Engineer: The target is small ribosomal subunit protein bS16 from an unclassified Zixibacteria bacterium: MPVTIRLRRMGANKRAFYRFAVADSRMPRDGRFIEFIGHYHPIYQPAQVELKEDKVFGWLKKGAQMSGTVESIFRNIGLLRKWEALKKGEDVSSLTIAKQLPERARKKRRKAKDKTVAEVKPEAEAKT

The starting binder is a nanobody, numbered sequentially along its chain: EVQLVESGGGLVQPGGSLRLSCAASGFSIYYYLMSWVRQAPGKGLEWVSYIDALTEEINYADSVKGRFTISRDNSKNTLYLQMNSLRAEDTASYYCARSLNVRSPPDVWGQGTLVTVSS

A model of the two together, with the target as the first chain:
Amino acid sequence: MPVTIRLRRMGANKRAFYRFAVADSRMPRDGRFIEFIGHYHPIYQPAQVELKEDKVFGWLKKGAQMSGTVESIFRNIGLLRKWEALKKGEDVSSLTIAKQLPERARKKRRKAKDKTVAEVKPEAEAKT
Amino acid sequence: EVQLVESGGGLVQPGGSLRLSCAASGFSIYYYLMSWVRQAPGKGLEWVSYIDALTEEINYADSVKGRFTISRDNSKNTLYLQMNSLRAEDTASYYCARSLNVRSPPDVWGQGTLVTVSS
């Protein structure tokens, strides 16, 4: 049975909140699912990710596919790197995965970071 | 160094029981499919059982179902095979082996432990 790990929207209108769901690939995205294996909170800065890591690897060992968004998240937190090491038979006990996405807001509004530095020591040009 | 070491083999009468152990070092058995494979004298390899903690799968060959139980103790990094109601046909060298999943051939083997079931 082909299965896919997908994001499933949960929660109220004002708060984007998702769970990672394992589902039959043929089912609608919001239809029946096999189980939840984590949470994704994109509203936080940086976005927060919680995974039942062992469940994820179990499904990957069974050949589960990942939606494009799930694959991107798993890559960015280092989960796919750990998976590749495991497939090679390497000791993965020292490999950890992140619980948050890397900050991507370098171009537009890096003011939050600058404001934090400025709060410590405001400067003329740079916020140092 | 990755290593598997079996123990617990010996001579037992038909109807008896034995418990085999397989101690692993250099990796955690929790992440892998762990299996028992046996080779009777003069014969080829016969798969016996496997357990995979991450996929939550346990399976047995038909010839041992109901008599053998595979288990693991993650804190001791050790795989077990409880063999009950032993028969002469169970006489073999028993090996534990590591695989990524059910579709992958084993990439680590132990040295084996001999089980002899004889009057």

How does it sit?

Analyst: Nothing here is measured; all structures and binding effects are computed. The nanobody lies against two helical stretches and an adjoining loop. In CDR1, Y30 hydrogen-bonds to target D54, Y31 packs against target L86 and V92, and Y32 bonds to the backbone of that leucine. In CDR2, D52 and E56 form salt bridges with target K61 and K55, while L54 rests on target D54 and K61. In CDR3, L100 lies against target L86 and K87, and N101 and R103 bond to target K61's backbone.

Engineer: With that design as the incumbent, which binds more strongly, it or a candidate with Y30→R and Y31→K?

Analyst: The incumbent, by a wide predicted margin. The candidate has no reliable pose. Both rings go, and lysine probably suits the hydrophobic surface of target L86 and V92 poorly.

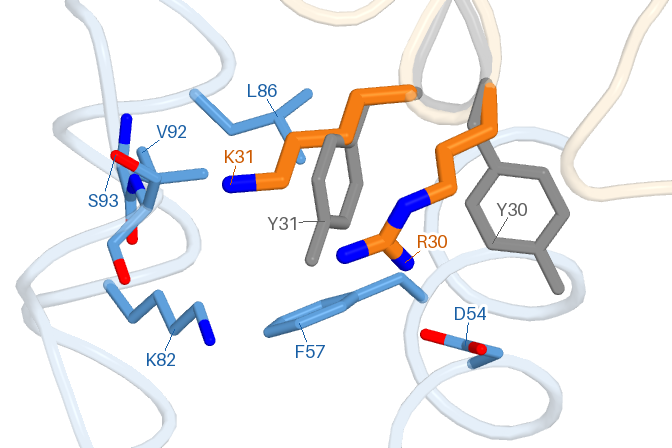
Y30→R and Y31→K overlaid on the incumbent's pose near target D54, L86 and V92, with old side chains gray, new ones orange and target residues blue. Here and below, any dashes link polar atoms that lie close in one sampled model; the discussion ignores those that don't recur across predictions.

Engineer: Is a candidate with G26→K and L54→W worse at binding?

Analyst: Yes, far worse in the prediction, with no dependable placement. CDR1's G26 only grazes target D91, whereas L54 fits against target D54 and K61, where tryptophan may be too bulky.

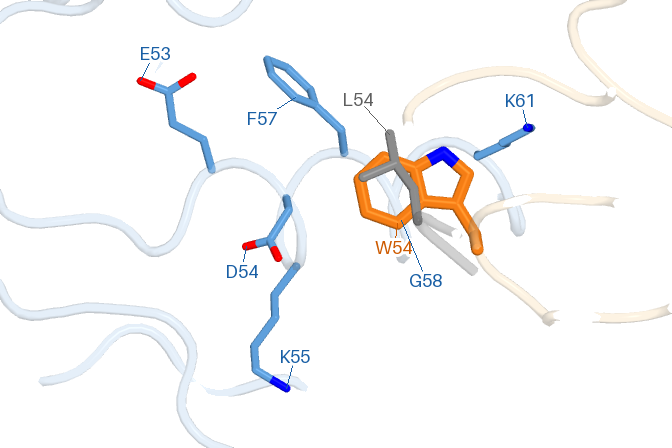
L54→W beside target D54, F57 and K61.

Engineer: Y30→H with Y32→A would impair recognition. True?

Analyst: Not true; predicted recognition improves, and this becomes the incumbent. Histidine preserves the hydrogen bond and packing with target D54 using a smaller ring. Alanine gives up the bond to target L86 and only brushes target K61. These contacts don't explain the gain.

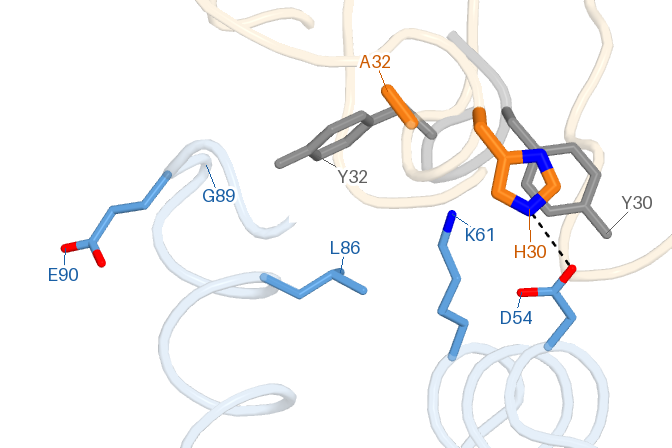
Y30→H and Y32→A near target D54, K61 and L86.

Engineer: Do R98→L and R103→Q help or harm?

Analyst: They harm predicted binding severely, leaving the pose uncertain. In the incumbent, these CDR3 arginines hydrogen-bond to the backbones of target G89 and K61, respectively. Leucine's side chain cannot donate such a bond, and glutamine has less reach.

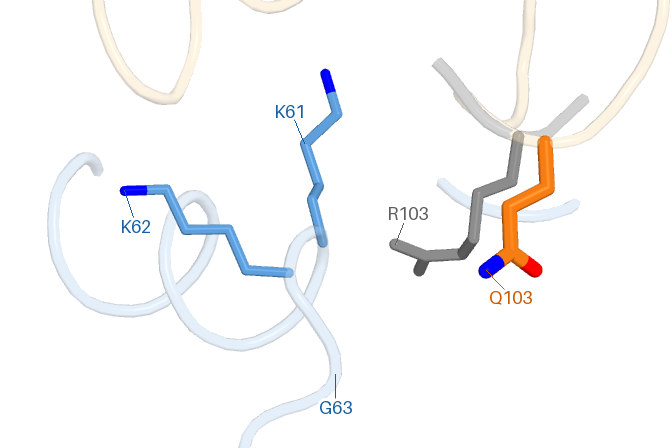
R103→Q overlaid on the incumbent's pose near target K61 and K62.

Engineer: Do G26→A and L100→K disrupt association?

Analyst: Yes, heavily in the model, and no convincing pose emerges. Position 26 is peripheral, but L100 packs against target K87 and bonds through its backbone to target K61. Another positive charge between those lysines is plausibly repelled.

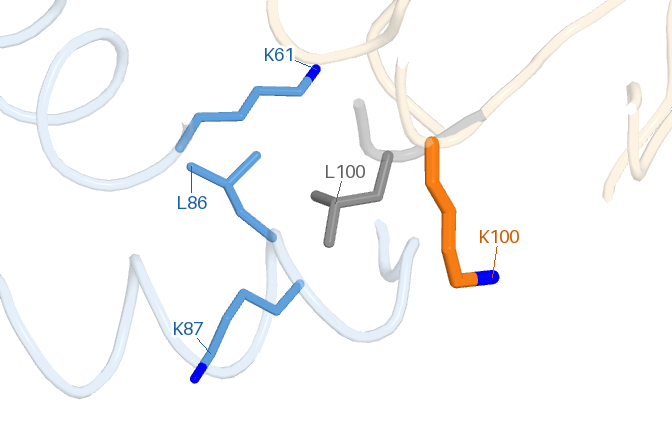
L100→K near target K61, L86 and K87.

Engineer: What is the expected outcome of F27→Y and Y31→H?

Analyst: Likely much weaker binding, without a trustworthy pose. CDR1's F27 hardly meets target D91. Y31 covers target L86 and V92, and the smaller, more polar histidine may cover them less well.

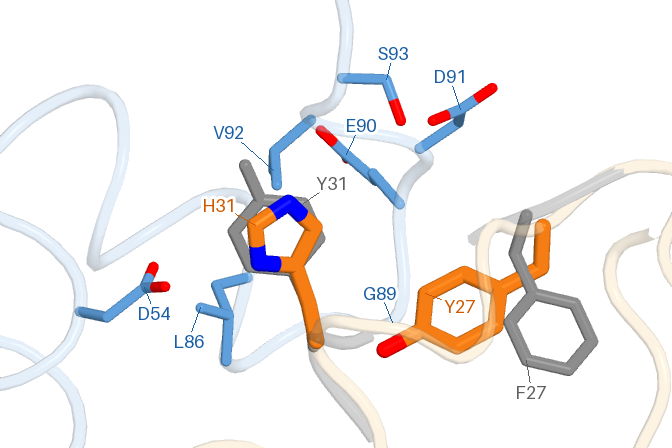
F27→Y and Y31→H overlaid on the incumbent's pose near target L86, D91 and V92.

Engineer: Rank L33→M with L100→F against the incumbent.

Analyst: The candidate appears stronger in the prediction and takes over. Position 33, in CDR1, just skims target K61 before and after. Phenylalanine keeps the backbone bond at 100 and extends packing from target K87 to K61, W83 and L86. A broad ring suits those hydrophobic groups and lysine stems, which may explain the gain, though neither substitution appears alone.

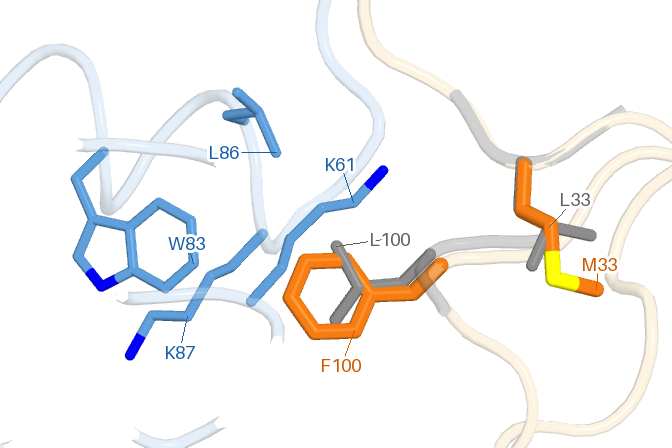
L33→M and L100→F near target K61, W83, L86 and K87.

Engineer: Is a candidate with A32→Y and N101→L worse?

Analyst: No, it is predicted to bind better and is the new incumbent. The restored Y32 packs against target L86 and bonds to its backbone. L101 rests on target K61, which asparagine was only grazing. Y31 also gains a hydrogen bond to target K82. Together these seem to outweigh losing R98's bond to target G89 and T55's packing on target G58.

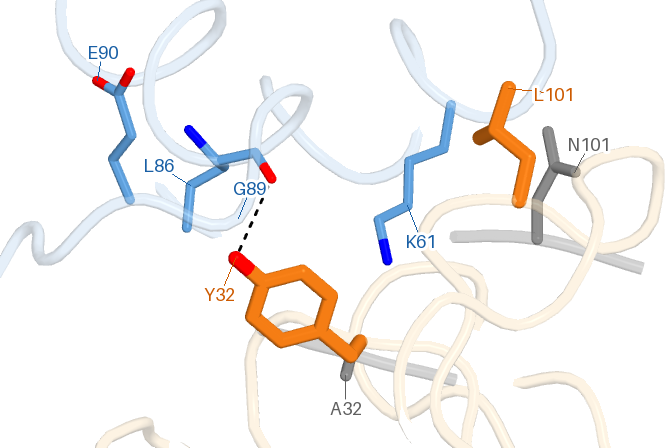
A32→Y and N101→L near target K61 and L86.

Engineer: L54→S with L101→E would impair recognition. True?

Analyst: True, predicted recognition falls sharply. Serine trades contact with target D54 for F57, both new residues still touch target K61, and T55 regains target G58. Perhaps polar groups shield the lysine's hydrocarbon stem less well than leucines, despite glutamate's complementary charge.

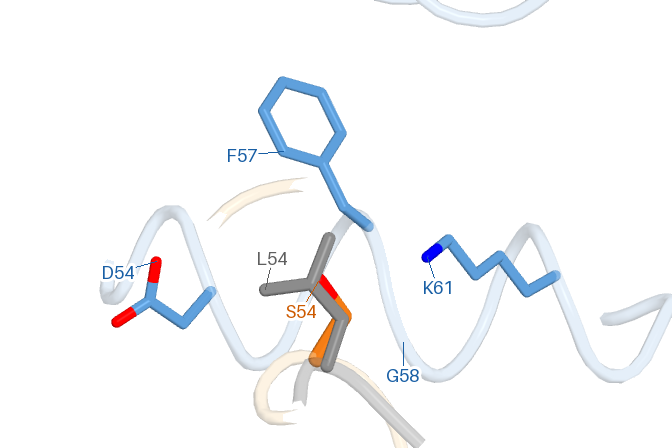
L54→S near target D54, F57 and K61.

Engineer: Plainly, do L54→M and F100→I help or harm?

Analyst: They do great harm in the model, and the binder finds no secure position. Isoleucine lacks the ring that spans target K61, W83, L86 and K87. Methionine remains hydrophobic but is more flexible than the leucine against target D54.

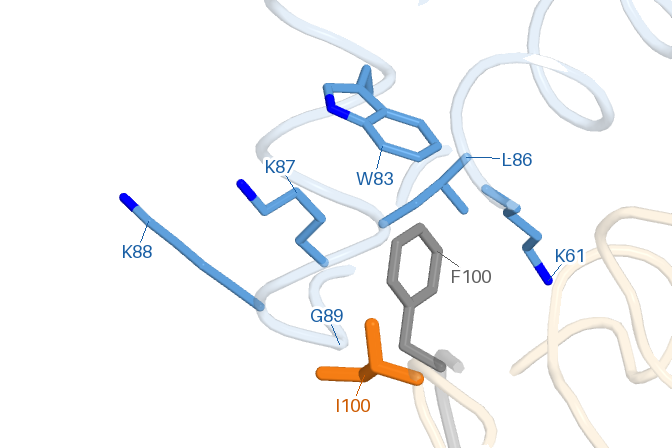
F100→I overlaid on the incumbent's pose near target W83, L86 and K87.

Engineer: Do F100→I and L101→I disrupt association?

Analyst: Yes, predicted association is badly disrupted and the pose is unresolved. Both original residues pack against target K61. Isoleucine branches close to the backbone, so it may distort this part of CDR3 even though it is hydrophobic.

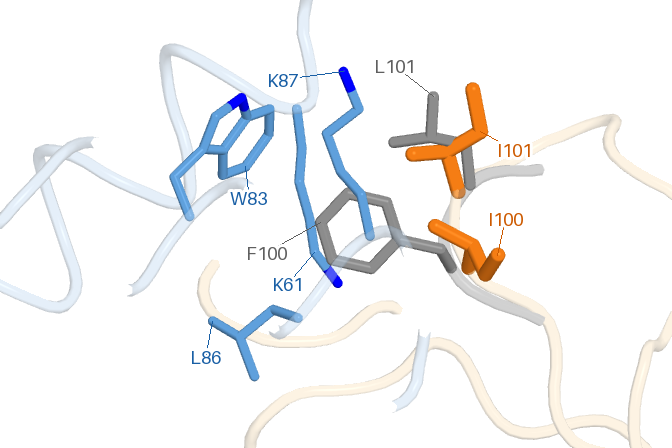
F100→I and L101→I overlaid on the incumbent's pose near target K61 and W83.

Engineer: What should I expect from D52→I and L54→M?

Analyst: Likely a large drop in binding, with no reliable pose. Isoleucine cannot replace D52's salt bridge to target K61, and L54's packing on the same lysine changes too. Leaving that charge unpaired is a plausible cost.

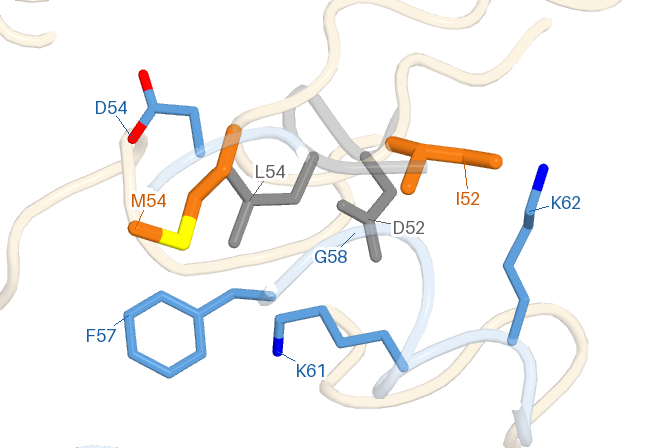
D52→I and L54→M near target D54 and K61.

Engineer: Which is stronger, the incumbent or Y32→F with F100→N?

Analyst: The incumbent is predicted to be far stronger; the candidate cannot be placed with confidence. Phenylalanine lacks the hydroxyl for bonding to target L86's backbone, and small, polar asparagine probably cannot replace F100's packing around target W83.

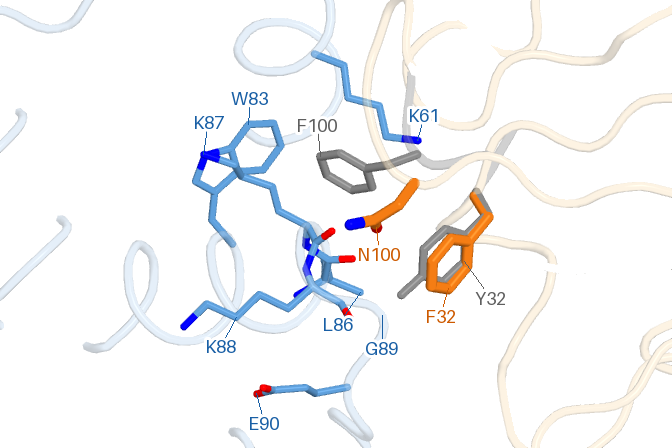
Y32→F and F100→N overlaid on the incumbent's pose near target W83 and L86.

Engineer: Is Y31→G with Y32→T worse?

Analyst: Yes, much worse as modelled, with no settled pose. Y31 now packs against target F57, K82, L86 and V92, and Y32 also covers that leucine. Glycine and threonine would leave much of this surface bare.

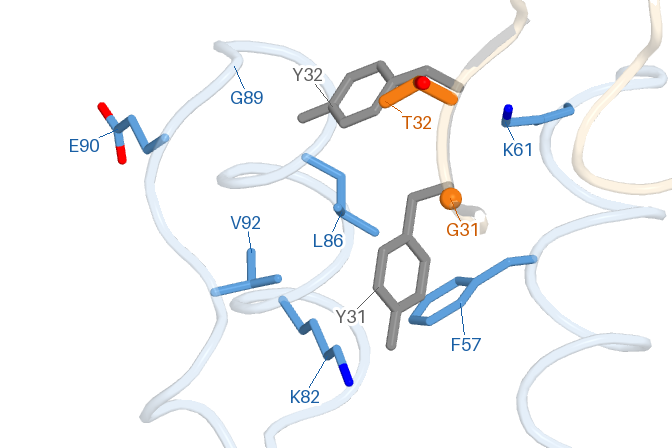
Y31→G and Y32→T overlaid on the incumbent's pose near target F57, K82, L86 and V92.

Engineer: L54→S with R98→T would impair recognition. True?

Analyst: True, a steep loss is predicted, and the pose is doubtful. Serine again removes leucine's bulk beside target D54 and K61. R98 now only brushes target G89, so its contacts explain little.

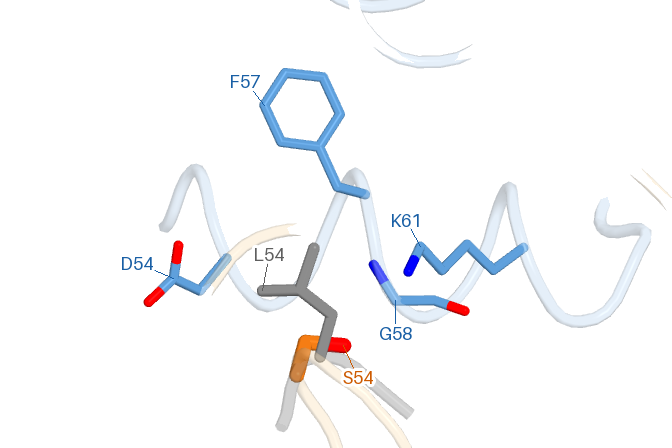
L54→S overlaid on the incumbent's pose near target D54 and K61.

Engineer: Do Y32→M and F100→K help or harm?

Analyst: They harm predicted binding greatly. Methionine loses the bond to target L86 and shifts to G89. Lysine leaves the site around target W83 for K88 and G89, perhaps repelled by nearby positive charges. Y31 also loses target K82, and L101 loses target K61.

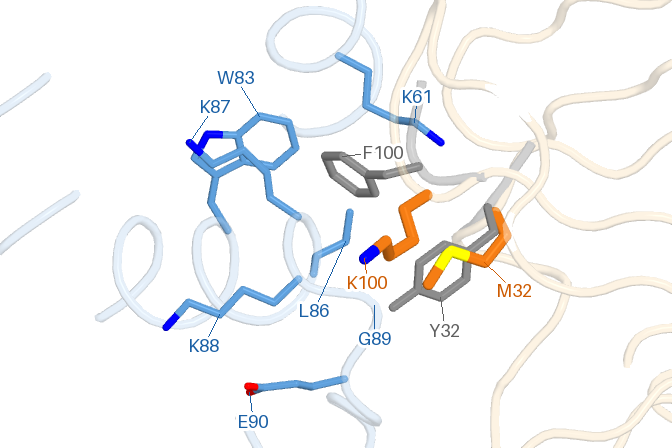
Y32→M and F100→K near target W83, L86, K88 and G89.

Engineer: Do H30→N and Y32→Q disrupt association?

Analyst: Yes, strongly in the prediction. Asparagine has no lasting hold on target D54. Glutamine keeps the bond to target L86 but not the packing, and Y31 loses target K82. L54 gains target F57 and R98 regains target G89, apparently without compensating. Polar groups alone seem poor replacements for these rings.

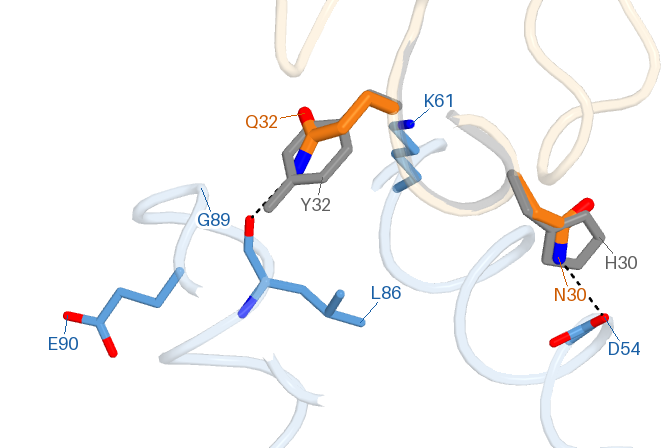
H30→N and Y32→Q near target D54 and L86.

Engineer: Which design comes out best overall?

Analyst: The incumbent carrying Y30→H, L33→M, L100→F and N101→L, with Y32 restored. It has a confidently modelled interface and is predicted to bind far better than the start: EVQLVESGGGLVQPGGSLRLSCAASGFSIHYYMMSWVRQAPGKGLEWVSYIDALTEEINYADSVKGRFTISRDNSKNTLYLQMNSLRAEDTASYYCARSFLVRSPPDVWGQGTLVTVSS

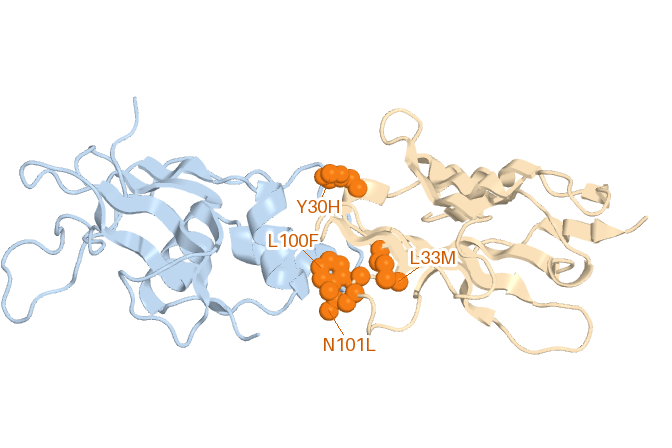
The final complex, with the target pale blue, the binder pale orange and side chains that differ from the start as orange spheres.

Engineer: What does this target want from a binder?

Analyst: The predictions favor surrounding target K61, with binder D52 pairing its charge and leucines at 54 and 101 along its stem. They favor phenylalanine at 100 against target W83, L86 and K87, and tyrosines at 31 and 32 over target L86, both also making hydrogen bonds. At 30, a hydrogen-bonding ring suits target D54, while binder E56 pairs with target K55.

They disfavor lysine at 31 or 100, shrinking Y31, isoleucine or asparagine at 100, and replacing D52 or L54. Substitutions always come in pairs here, so each individual preference remains an inference.